# A minibinder against a bacterial thioesterase

The starting design is a 69-residue minibinder that lays its first strand along a strand of a bacterial thioesterase and rests its first helix beside it. All structures and binding effects described here come from computation, not from measurement.

Target sequence: MTNRPKEMVDREDFMVWCPLGIRYADIDMQQVVYNSHYLVYYDEAIMMYLKNCGYGYTDEAEATGKDFQLVQVNVTYRQPLRYTDELWIGVRIARLGSSSITWSLAIFRNDEAEPASTGEIVWVYVEMAKGKSTPIPEALRSRLLNPAASA

Starting binder sequence: SERTYTIAPPPGGLSLDEVVALMDIITRNPNPTAAERAAIDARVEAYLRARGKDPRAYLDEEGVLTVSD

Backbone model:
């Protein structure tokens, strides 16, 4: 089957929010954000989430030799993002597996109830020297499940 | 209508910048004809091969691009 029931995504699904400022380099000649650039926005929201958890991504990866690796990106585009829109990204962990994080994200325009885009991004925790998945340490799991409102 | 795009590299296989570049190739024409879709798939394959990557190892079992309404 090629169609699935649409998942409901609304503002109430998210407790962590990333404000988004559109830059001139982000838009095409019709002043609409390039579709590929949504991934950059989603990555920024994830980085803010991790900062709120006290996880210094670069420092932690260098110190431990373990890093999160991207294994899936799923982006749904519903409405264009225009330079004049006020944008907010909701970000949450939909599933925290033993070695994986499934991120759920959405971009909302202005005061609209429906998201203009949704994202699902899967990371796997990997020991870089061996190229193998490794369990997320319990201390890190606890931090990921308890993001601060601001750091 | 909405469109959904999926890219599923092996762990450590693609950087974020590489995924963004692939998405740019894929999403610039959101309503491709069959011939245009074949050309898009060929460009994605060429992009991966230029980086020494076997396309068969870097995307999900459905290939380079999954698009649904």
């Amino acid at each position: 089957m090629t169609n699935r029931p649409k998942e409901m995504v609304d503002r109430e699904d998210f407790m962590v929010w990333c404000p988004l400022g559109i830059r001139y380099a982000d838009i095409d000649m019709q002043q609409v954000v390039y579709n590929s650039h949504y991934l950059v926005y989603y990555d920024e929201a994830i980085m803010m989430y991790l900062k709120n958890c006290g996880y210094g991504y670069t420092d932690e990866a260098e110190a431990t030799g373990k890093d999160f690796q991207l294994v899936q990106v799923n982006v749904t585009y519903r409405q264009p993002l225009r330079y004049t829109d006020e944008l907010w990204i909701g970000v949450r962990i939909a599933r925290l597996g033993s070695s994986s994080i499934t991120w759920s994200l959405a971009i909302f325009r202005n005061d609209e109830a429906e998201p203009a885009s949704t994202g699902e991004i899967v990371w796997v925790y990997v020991e870089m020297a061996k190229g193998k998945s490794t369990p997320i340490p319990e201390a890190l799991r606890s931090r990921l499940l308890n993001p601060a409102a601001s750091a | 209508s909405e469109r959904t795009y999926t890219i599923a590299p092996p762990p450590g296989g693609l950087s974020l910048d590489e995924v963004v570049a692939l998405m740019d190739i894929i999403t610039r024409n959101p309503n491709p004809t069959a011939a245009e879709r074949a050309a898009i798939d060929a460009r994605v394959e060429a992009y991966l091969r230029a980086r020494g990557k076997d396309p068969r190892a870097y995307l999900d079992e459905e290939g380079v691009l999954t698009v649904s309404d």

Binder R3, Y5 and I7 form backbone hydrogen bonds with target Y77, V75 and V73, respectively. Ahead of this strand, binder E2 makes salt bridges to target K6 and R78. Beyond it, binder P9 and P11 lie against target V71. On the binder's helix, L16 meets target D43, V19 covers target L70 and V73, V20 and M23 sit on target S36 and L39, and T27 reaches target N35.

Each design is compared with the baseline, the best design up to that point.

## 1. P9F

What P9F is predicted to do to binding is strengthen it. Proline at this strand position only packs against target V71. Phenylalanine covers both L70 and V71 and forms a backbone hydrogen bond with V71, while binder I7 and A8 settle onto target V73 and Q72. Proline has no backbone NH, so replacing it probably extends the strand pairing as well as adding hydrophobic surface. This design becomes the baseline.

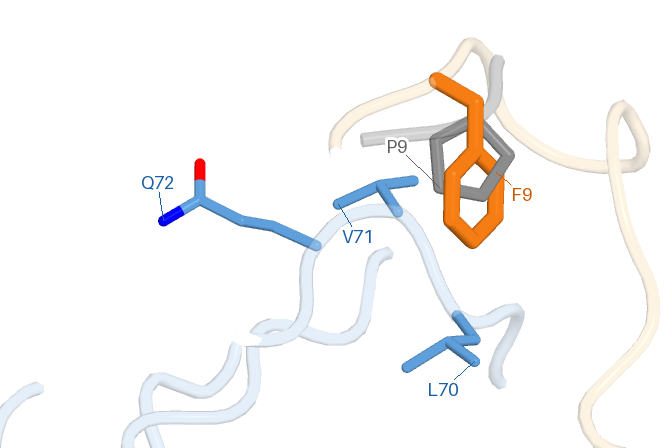
P9F beside target L70, V71 and Q72, with the old side chain gray, the new one orange and target residues blue. The close-ups each come from a single predicted structure, whose polar contacts are dashed; a bond that most other predictions lack is treated as absent in the text.

## 2. R3G+Y5I+T27S

The short version for R3G+Y5I+T27S: likely worse binding. Binder positions 3 and 5 keep their backbone bonds, I5 still lies on target Y77, and S27 still meets target N35, so the contacts do not explain the decline. Glycine may loosen the strand, or isoleucine may fill less space than the ring did. The baseline stays.

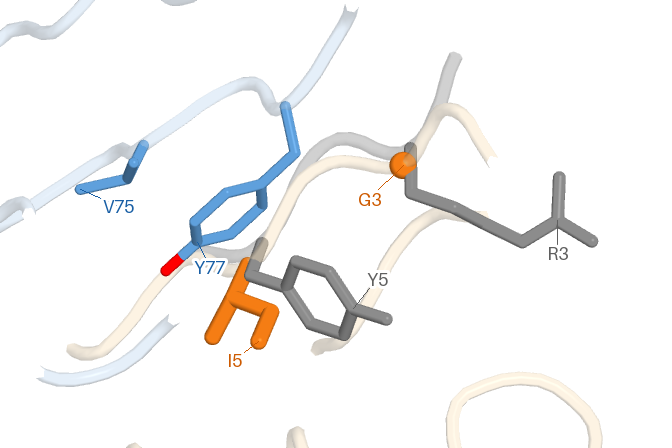
Y5I and R3G with target V75 and Y77.

## 3. V19G

The V19G variant's predicted affinity, compared with the baseline's, is much lower. Valine on the binder's helix packs against target V73, whereas glycine only grazes target L39 and L70. Binder I7, A8 and P11 also lose their packing on the target strand. Removing the side chain probably leaves a hydrophobic cavity, and glycine may weaken the helix too. V19 is retained.

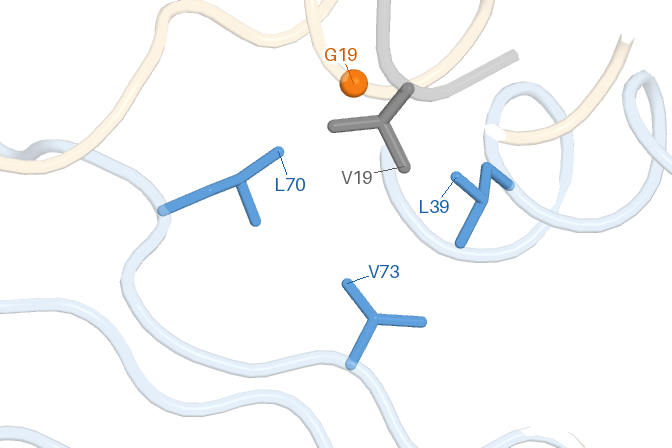
V19G with target L39, L70 and V73.

## 4. F9Y+V20I+M23I

If you make F9Y+V20I+M23I, modelled binding drops sharply. Binder Y9 keeps the backbone bond to target V71 but packs only on L70, and I20 covers target S36 and L39 as valine did. Binder M23 reaches target S36, L39, V75 and Y77, while the shorter, branched isoleucine touches only S36. That lost reach is a plausible cause, though it is not tested alone. None of these swaps is kept.

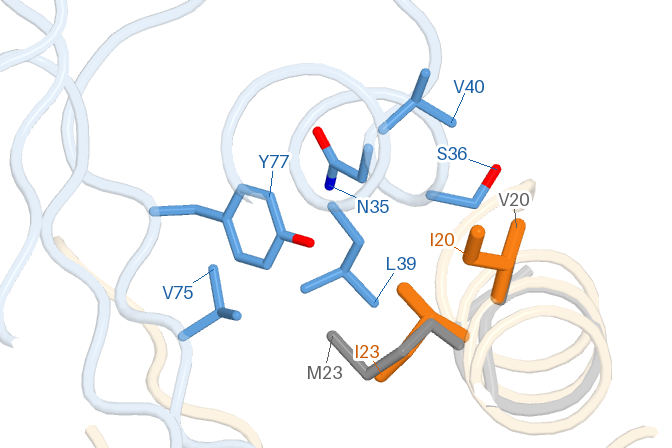
M23I and V20I with target N35, S36, L39, V40, V75 and Y77.

## 5. A8I

For the A8I variant, predicted affinity holds about steady. Alanine and isoleucine both rest on target Q72 from the binder's strand. The larger side chain finds no new partner, and a polar glutamine probably offers little reward for extra hydrophobic bulk. The baseline keeps A8.

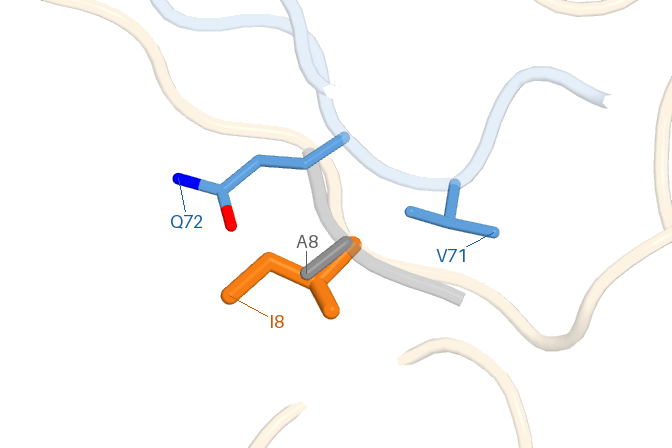
A8I with target V71 and Q72.

## 6. R3A+L16G+M23G

With R3A+L16G+M23G, expected affinity falls steeply. The binder can no longer be placed reliably on the target, so the new contacts are unknown. The glycines remove the side chains that lay on target D43 and on the patch around L39, and may also destabilize the binder's helix. That seems a likelier cause than alanine at position 3, where the baseline's contact is through the backbone. The design is dropped.

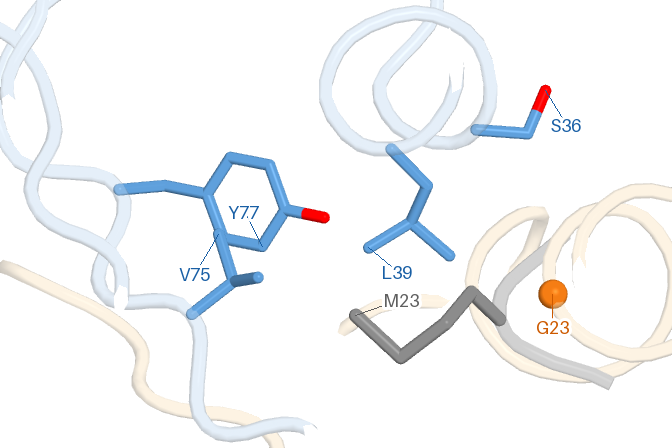
M23G with target S36, L39, V75 and Y77.

## 7. T6L+I7L+T27D

What T6L+I7L+T27D is expected to do to binding is weaken it. Binder L6 packs on target Q72 and N74 but cannot make threonine's hydrogen bond to N74. Binder L7 keeps the backbone bond to target V73 and loses the packing there, while D27 gains a hydrogen bond to target N35. The losses on the strand, which gives up strand-favoring branched residues, may outweigh that gain. The baseline is unchanged.

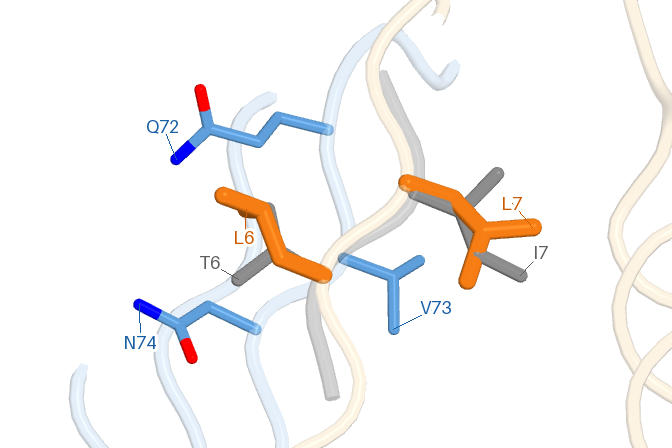
T6L and I7L with target Q72, V73 and N74.

## 8. R3Q

The short version for R3Q: likely no change in binding. Binder position 3 holds target Y77 through a backbone hydrogen bond, which glutamine makes just as arginine does. The positive charge appears dispensable. The baseline keeps R3.

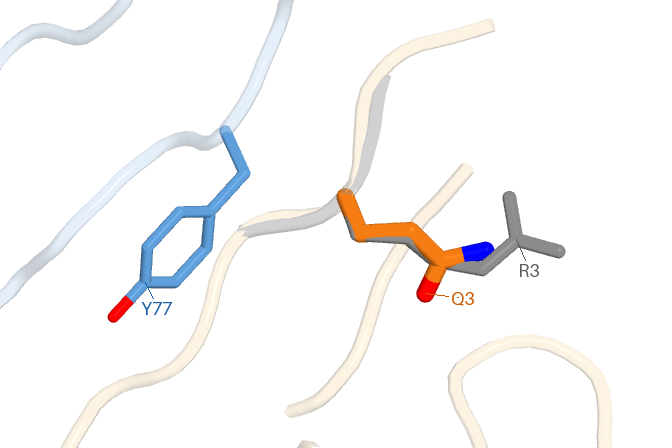
R3Q with target Y77.

## 9. D60T

The D60T variant's computed affinity is about the same as the baseline's. Position 60 lies on the binder's second strand, where neither aspartate nor threonine makes lasting contact with the target. The swap is not carried forward.

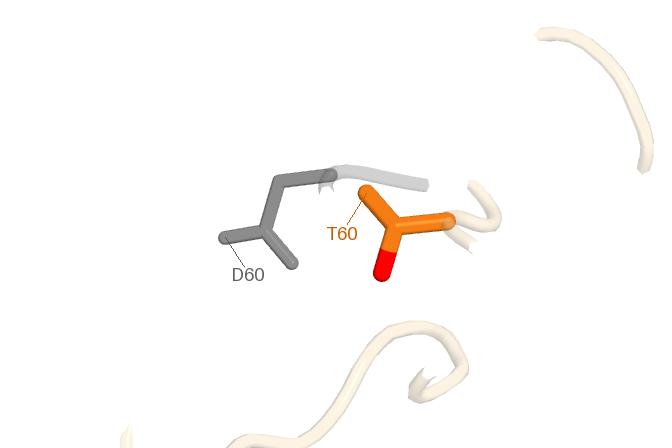
D60T, with no target residue close enough to draw.

## 10. R3V

If you make R3V, predicted binding stays put. Valine preserves the backbone bond to target Y77, again suggesting that the side chain here matters little. Binder P11 picks up packing on target Q69 and V126 without evident benefit, and the baseline stands.

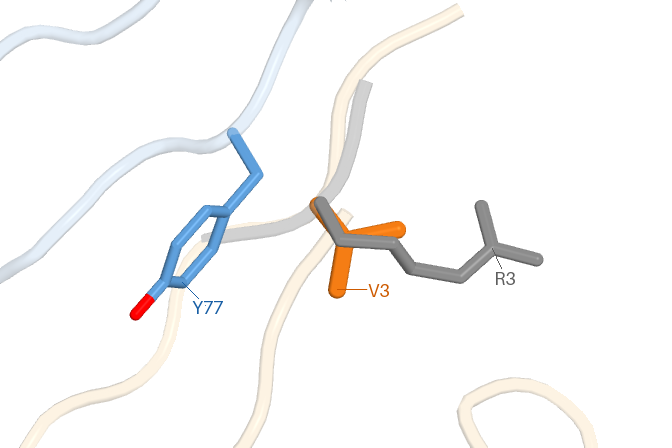
R3V with target Y77.

## 11. E2Q+R3Q+T27S

For the E2Q+R3Q+T27S variant, modelled affinity holds roughly steady. In the binder's opening loop, Q2 replaces the salt bridge to target R78 with a hydrogen bond and still packs on T76 and R78. Binder Q3 keeps its backbone bond, and S27 only brushes target N35 and S36. Neither the negative charge at position 2 nor close packing at 27 seems essential. The baseline stays.

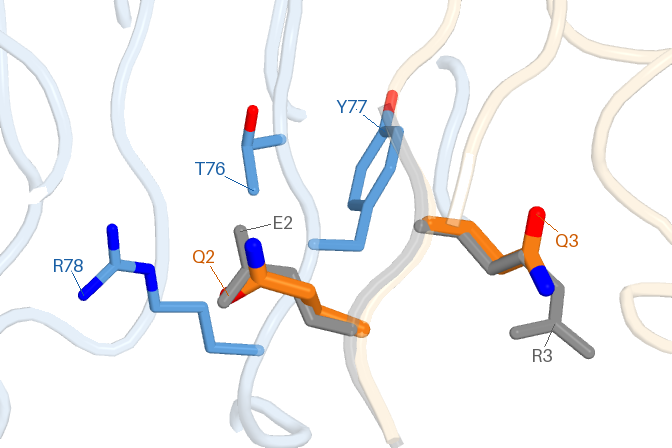
E2Q and R3Q with target T76, Y77 and R78.

## 12. I7K

With I7K, predicted affinity falls a long way. Lysine keeps the backbone bond to target V73 but loses isoleucine's packing on it. Binder V19, V20 and A8 also lose packing on target V73, L39 and Q72, respectively, although binder D24 gains a hydrogen bond to target S36. A charge in this hydrophobic area probably disturbs the seating of both strand and helix. I7 is retained.

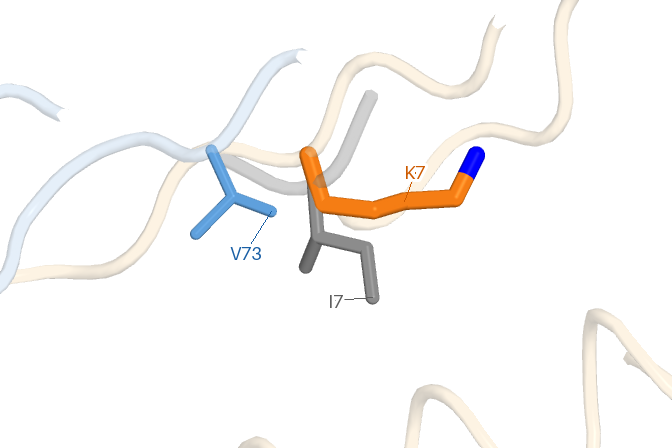
I7K with target V73.

## 13. E2D+F9N+L14V

What E2D+F9N+L14V is predicted to do to binding is weaken it. Binder D2 preserves the salt bridge to target R78, and V14, in the loop, gains packing and a backbone bond with target L70. Binder N9 still pairs with target V71 but no longer covers L70 and V71, and binder T6, I7 and P11 lose packing too. The missing ring is the likeliest cause, though it is not isolated. These swaps are dropped.

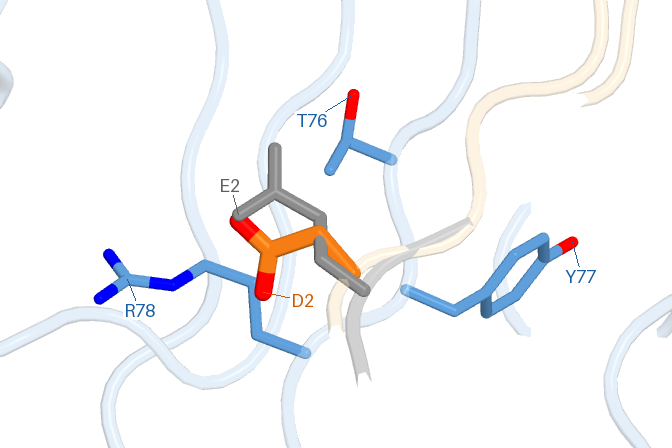
E2D with target T76, Y77 and R78.

## 14. R3Q+Y5F+Y58R

The short version for R3Q+Y5F+Y58R: likely much better binding. The contacts offer little explanation. Binder Q3 and F5 keep their backbone bonds, F5 lies on target Y77 as tyrosine did, and position 58, on the second strand, has no lasting target contact before or after.

R3Q alone made no clear difference, which points toward the other swaps without separating them. Losing the hydroxyl may suit a hydrophobic spot beside target Y77, or R58 may act through the binder's own fold. This design becomes the baseline, carrying P9F with it.

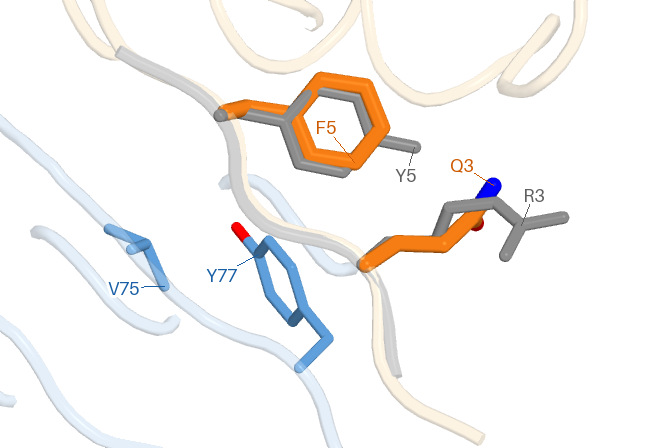
Y5F and R3Q with target V75 and Y77.

## 15. P11D

The P11D variant's expected affinity is about the same as the new baseline's. Proline in this binder loop packs on target V71, whereas aspartate has no lasting partner. Binder G12 also loses its hydrogen bond to target Q69, while A8 regains packing on Q72. The loop's contacts appear to contribute little, and the baseline keeps P11.

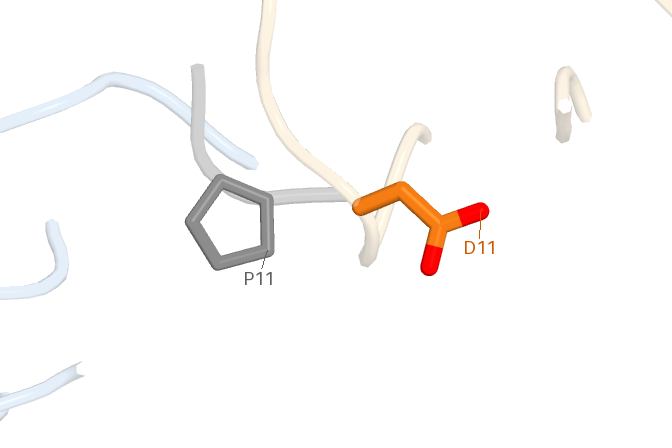
P11D, with the old binder laid onto the new pose and no target residue close enough to draw.

## 16. I7Y+G12I+L16K

If you make I7Y+G12I+L16K, computed binding goes far down. Binder Y7 keeps the backbone bond to target V73 but not the packing, I12 loses the hydrogen bond to target Q69, and K16 trades packing on target D43 for a salt bridge. Binder V19, V20 and T27 lose contacts as well. The resemblance to I7K suggests that tyrosine fits poorly between strand and helix, though the other swaps may contribute. The baseline stays.

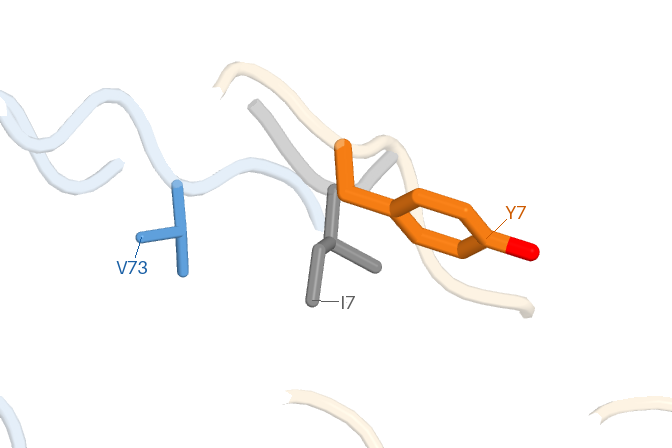
I7Y with target V73.

## 17. E2K+A8N+D24K

For the E2K+A8N+D24K variant, predicted affinity declines sharply. Binder K2 puts a positive charge beside target R78, where glutamate made a salt bridge. Binder N8 gains a hydrogen bond to target Q72, K24 only skims target S36 as aspartate did, and binder P11 and V20 lose packing. Since neutral glutamine was tolerated at position 2, repulsion is a more plausible cause than the lost bridge, but the other swaps cannot be excluded. None is kept.

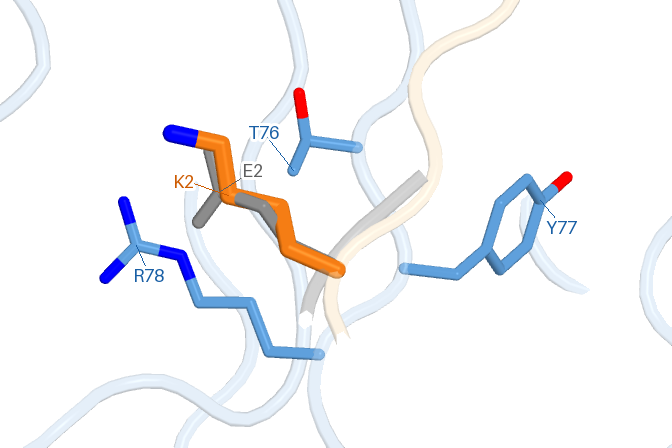
E2K with target T76, Y77 and R78.

## 18. E2Q+F9N+M23F

With E2Q+F9N+M23F, modelled affinity falls substantially. Binder Q2 hydrogen-bonds to target R78, as in design 11. Binder F23 adds target V73 and V75 to methionine's S36 and L39. Binder N9 again gives up packing on target L70 and V71, with the same losses at binder T6, I7 and P11 as in design 13. The extra reach at position 23 either fails to compensate or crowds the interface. The baseline is unchanged.

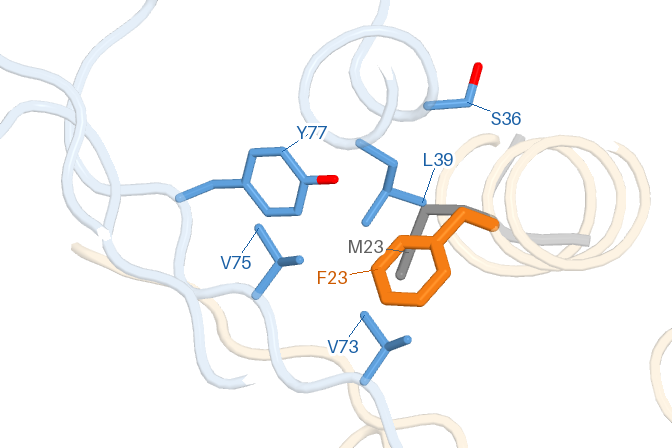
M23F with target S36, L39, V73, V75 and Y77.

## 19. I7D

What I7D is predicted to do to binding is weaken it greatly. Isoleucine both pairs with and packs on target V73, but with aspartate no reliable binding arrangement emerges. Burying a carboxylate is costly and aspartate favors strands poorly, so either effect could be responsible. I7 is retained.

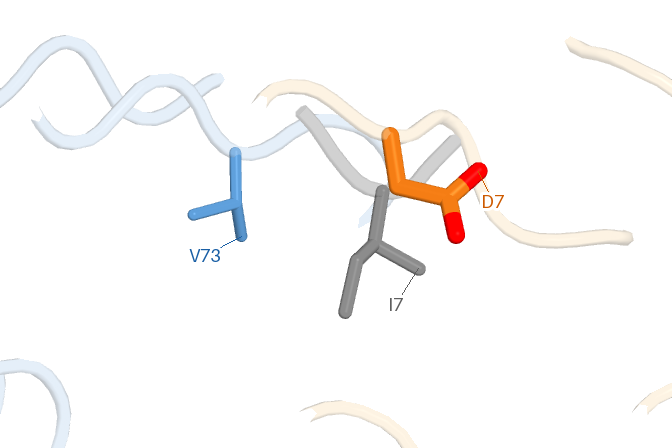
I7D with target V73.

## The best design and what the target wants

The best design overall is design 14, which differs from the start by R3Q+Y5F+P9F+Y58R. It is predicted to bind far better than the start, with a confidently modelled interface.

Final binder sequence: SEQTFTIAFPPGGLSLDEVVALMDIITRNPNPTAAERAAIDARVEAYLRARGKDPRARLDEEGVLTVSD

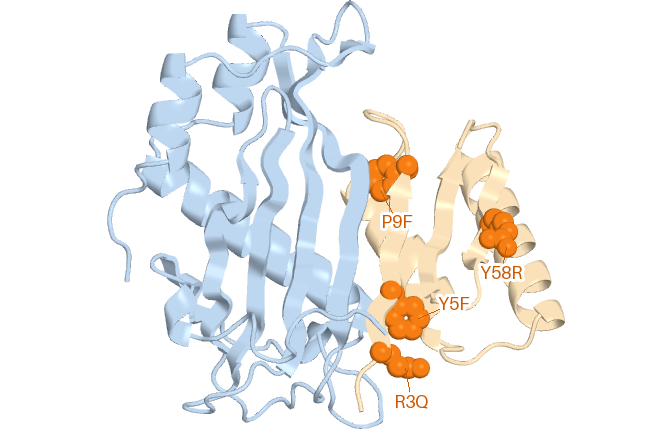
The final complex, with the target pale blue, the binder pale orange and the side chains that differ from the start as orange spheres.

The predictions favor a binder strand that pairs with target V71 through Y77 and covers the adjoining hydrophobic surface. Binder position 7 is best served by isoleucine on target V73, as both charged replacements are very costly on their own, and leucine and tyrosine lose the packing. Position 9 favors phenylalanine, which offers a backbone NH and a ring over target L70 and V71. The best design also has phenylalanine at 5, against target Y77, and arginine at 58, though their shares of the gain are unresolved. Threonine at 6 supplies a hydrogen bond to target N74.

On the binder's helix, the predictions favor valine at 19 against target L70 and V73. More tentatively, they favor keeping L16, V20 and the long, flexible M23 along the target's S36, L39 and D43. Near target R78, binder position 2 accepts glutamate or glutamine, while positions 3, 8, 11 and 60 tolerate the single swaps tried.

The changes to avoid are charge at binder position 7, glycine on the helix's contact face and, probably, a small polar residue at 9 or a positive charge facing target R78. New polar contacts do not appear to make up for lost hydrophobic packing.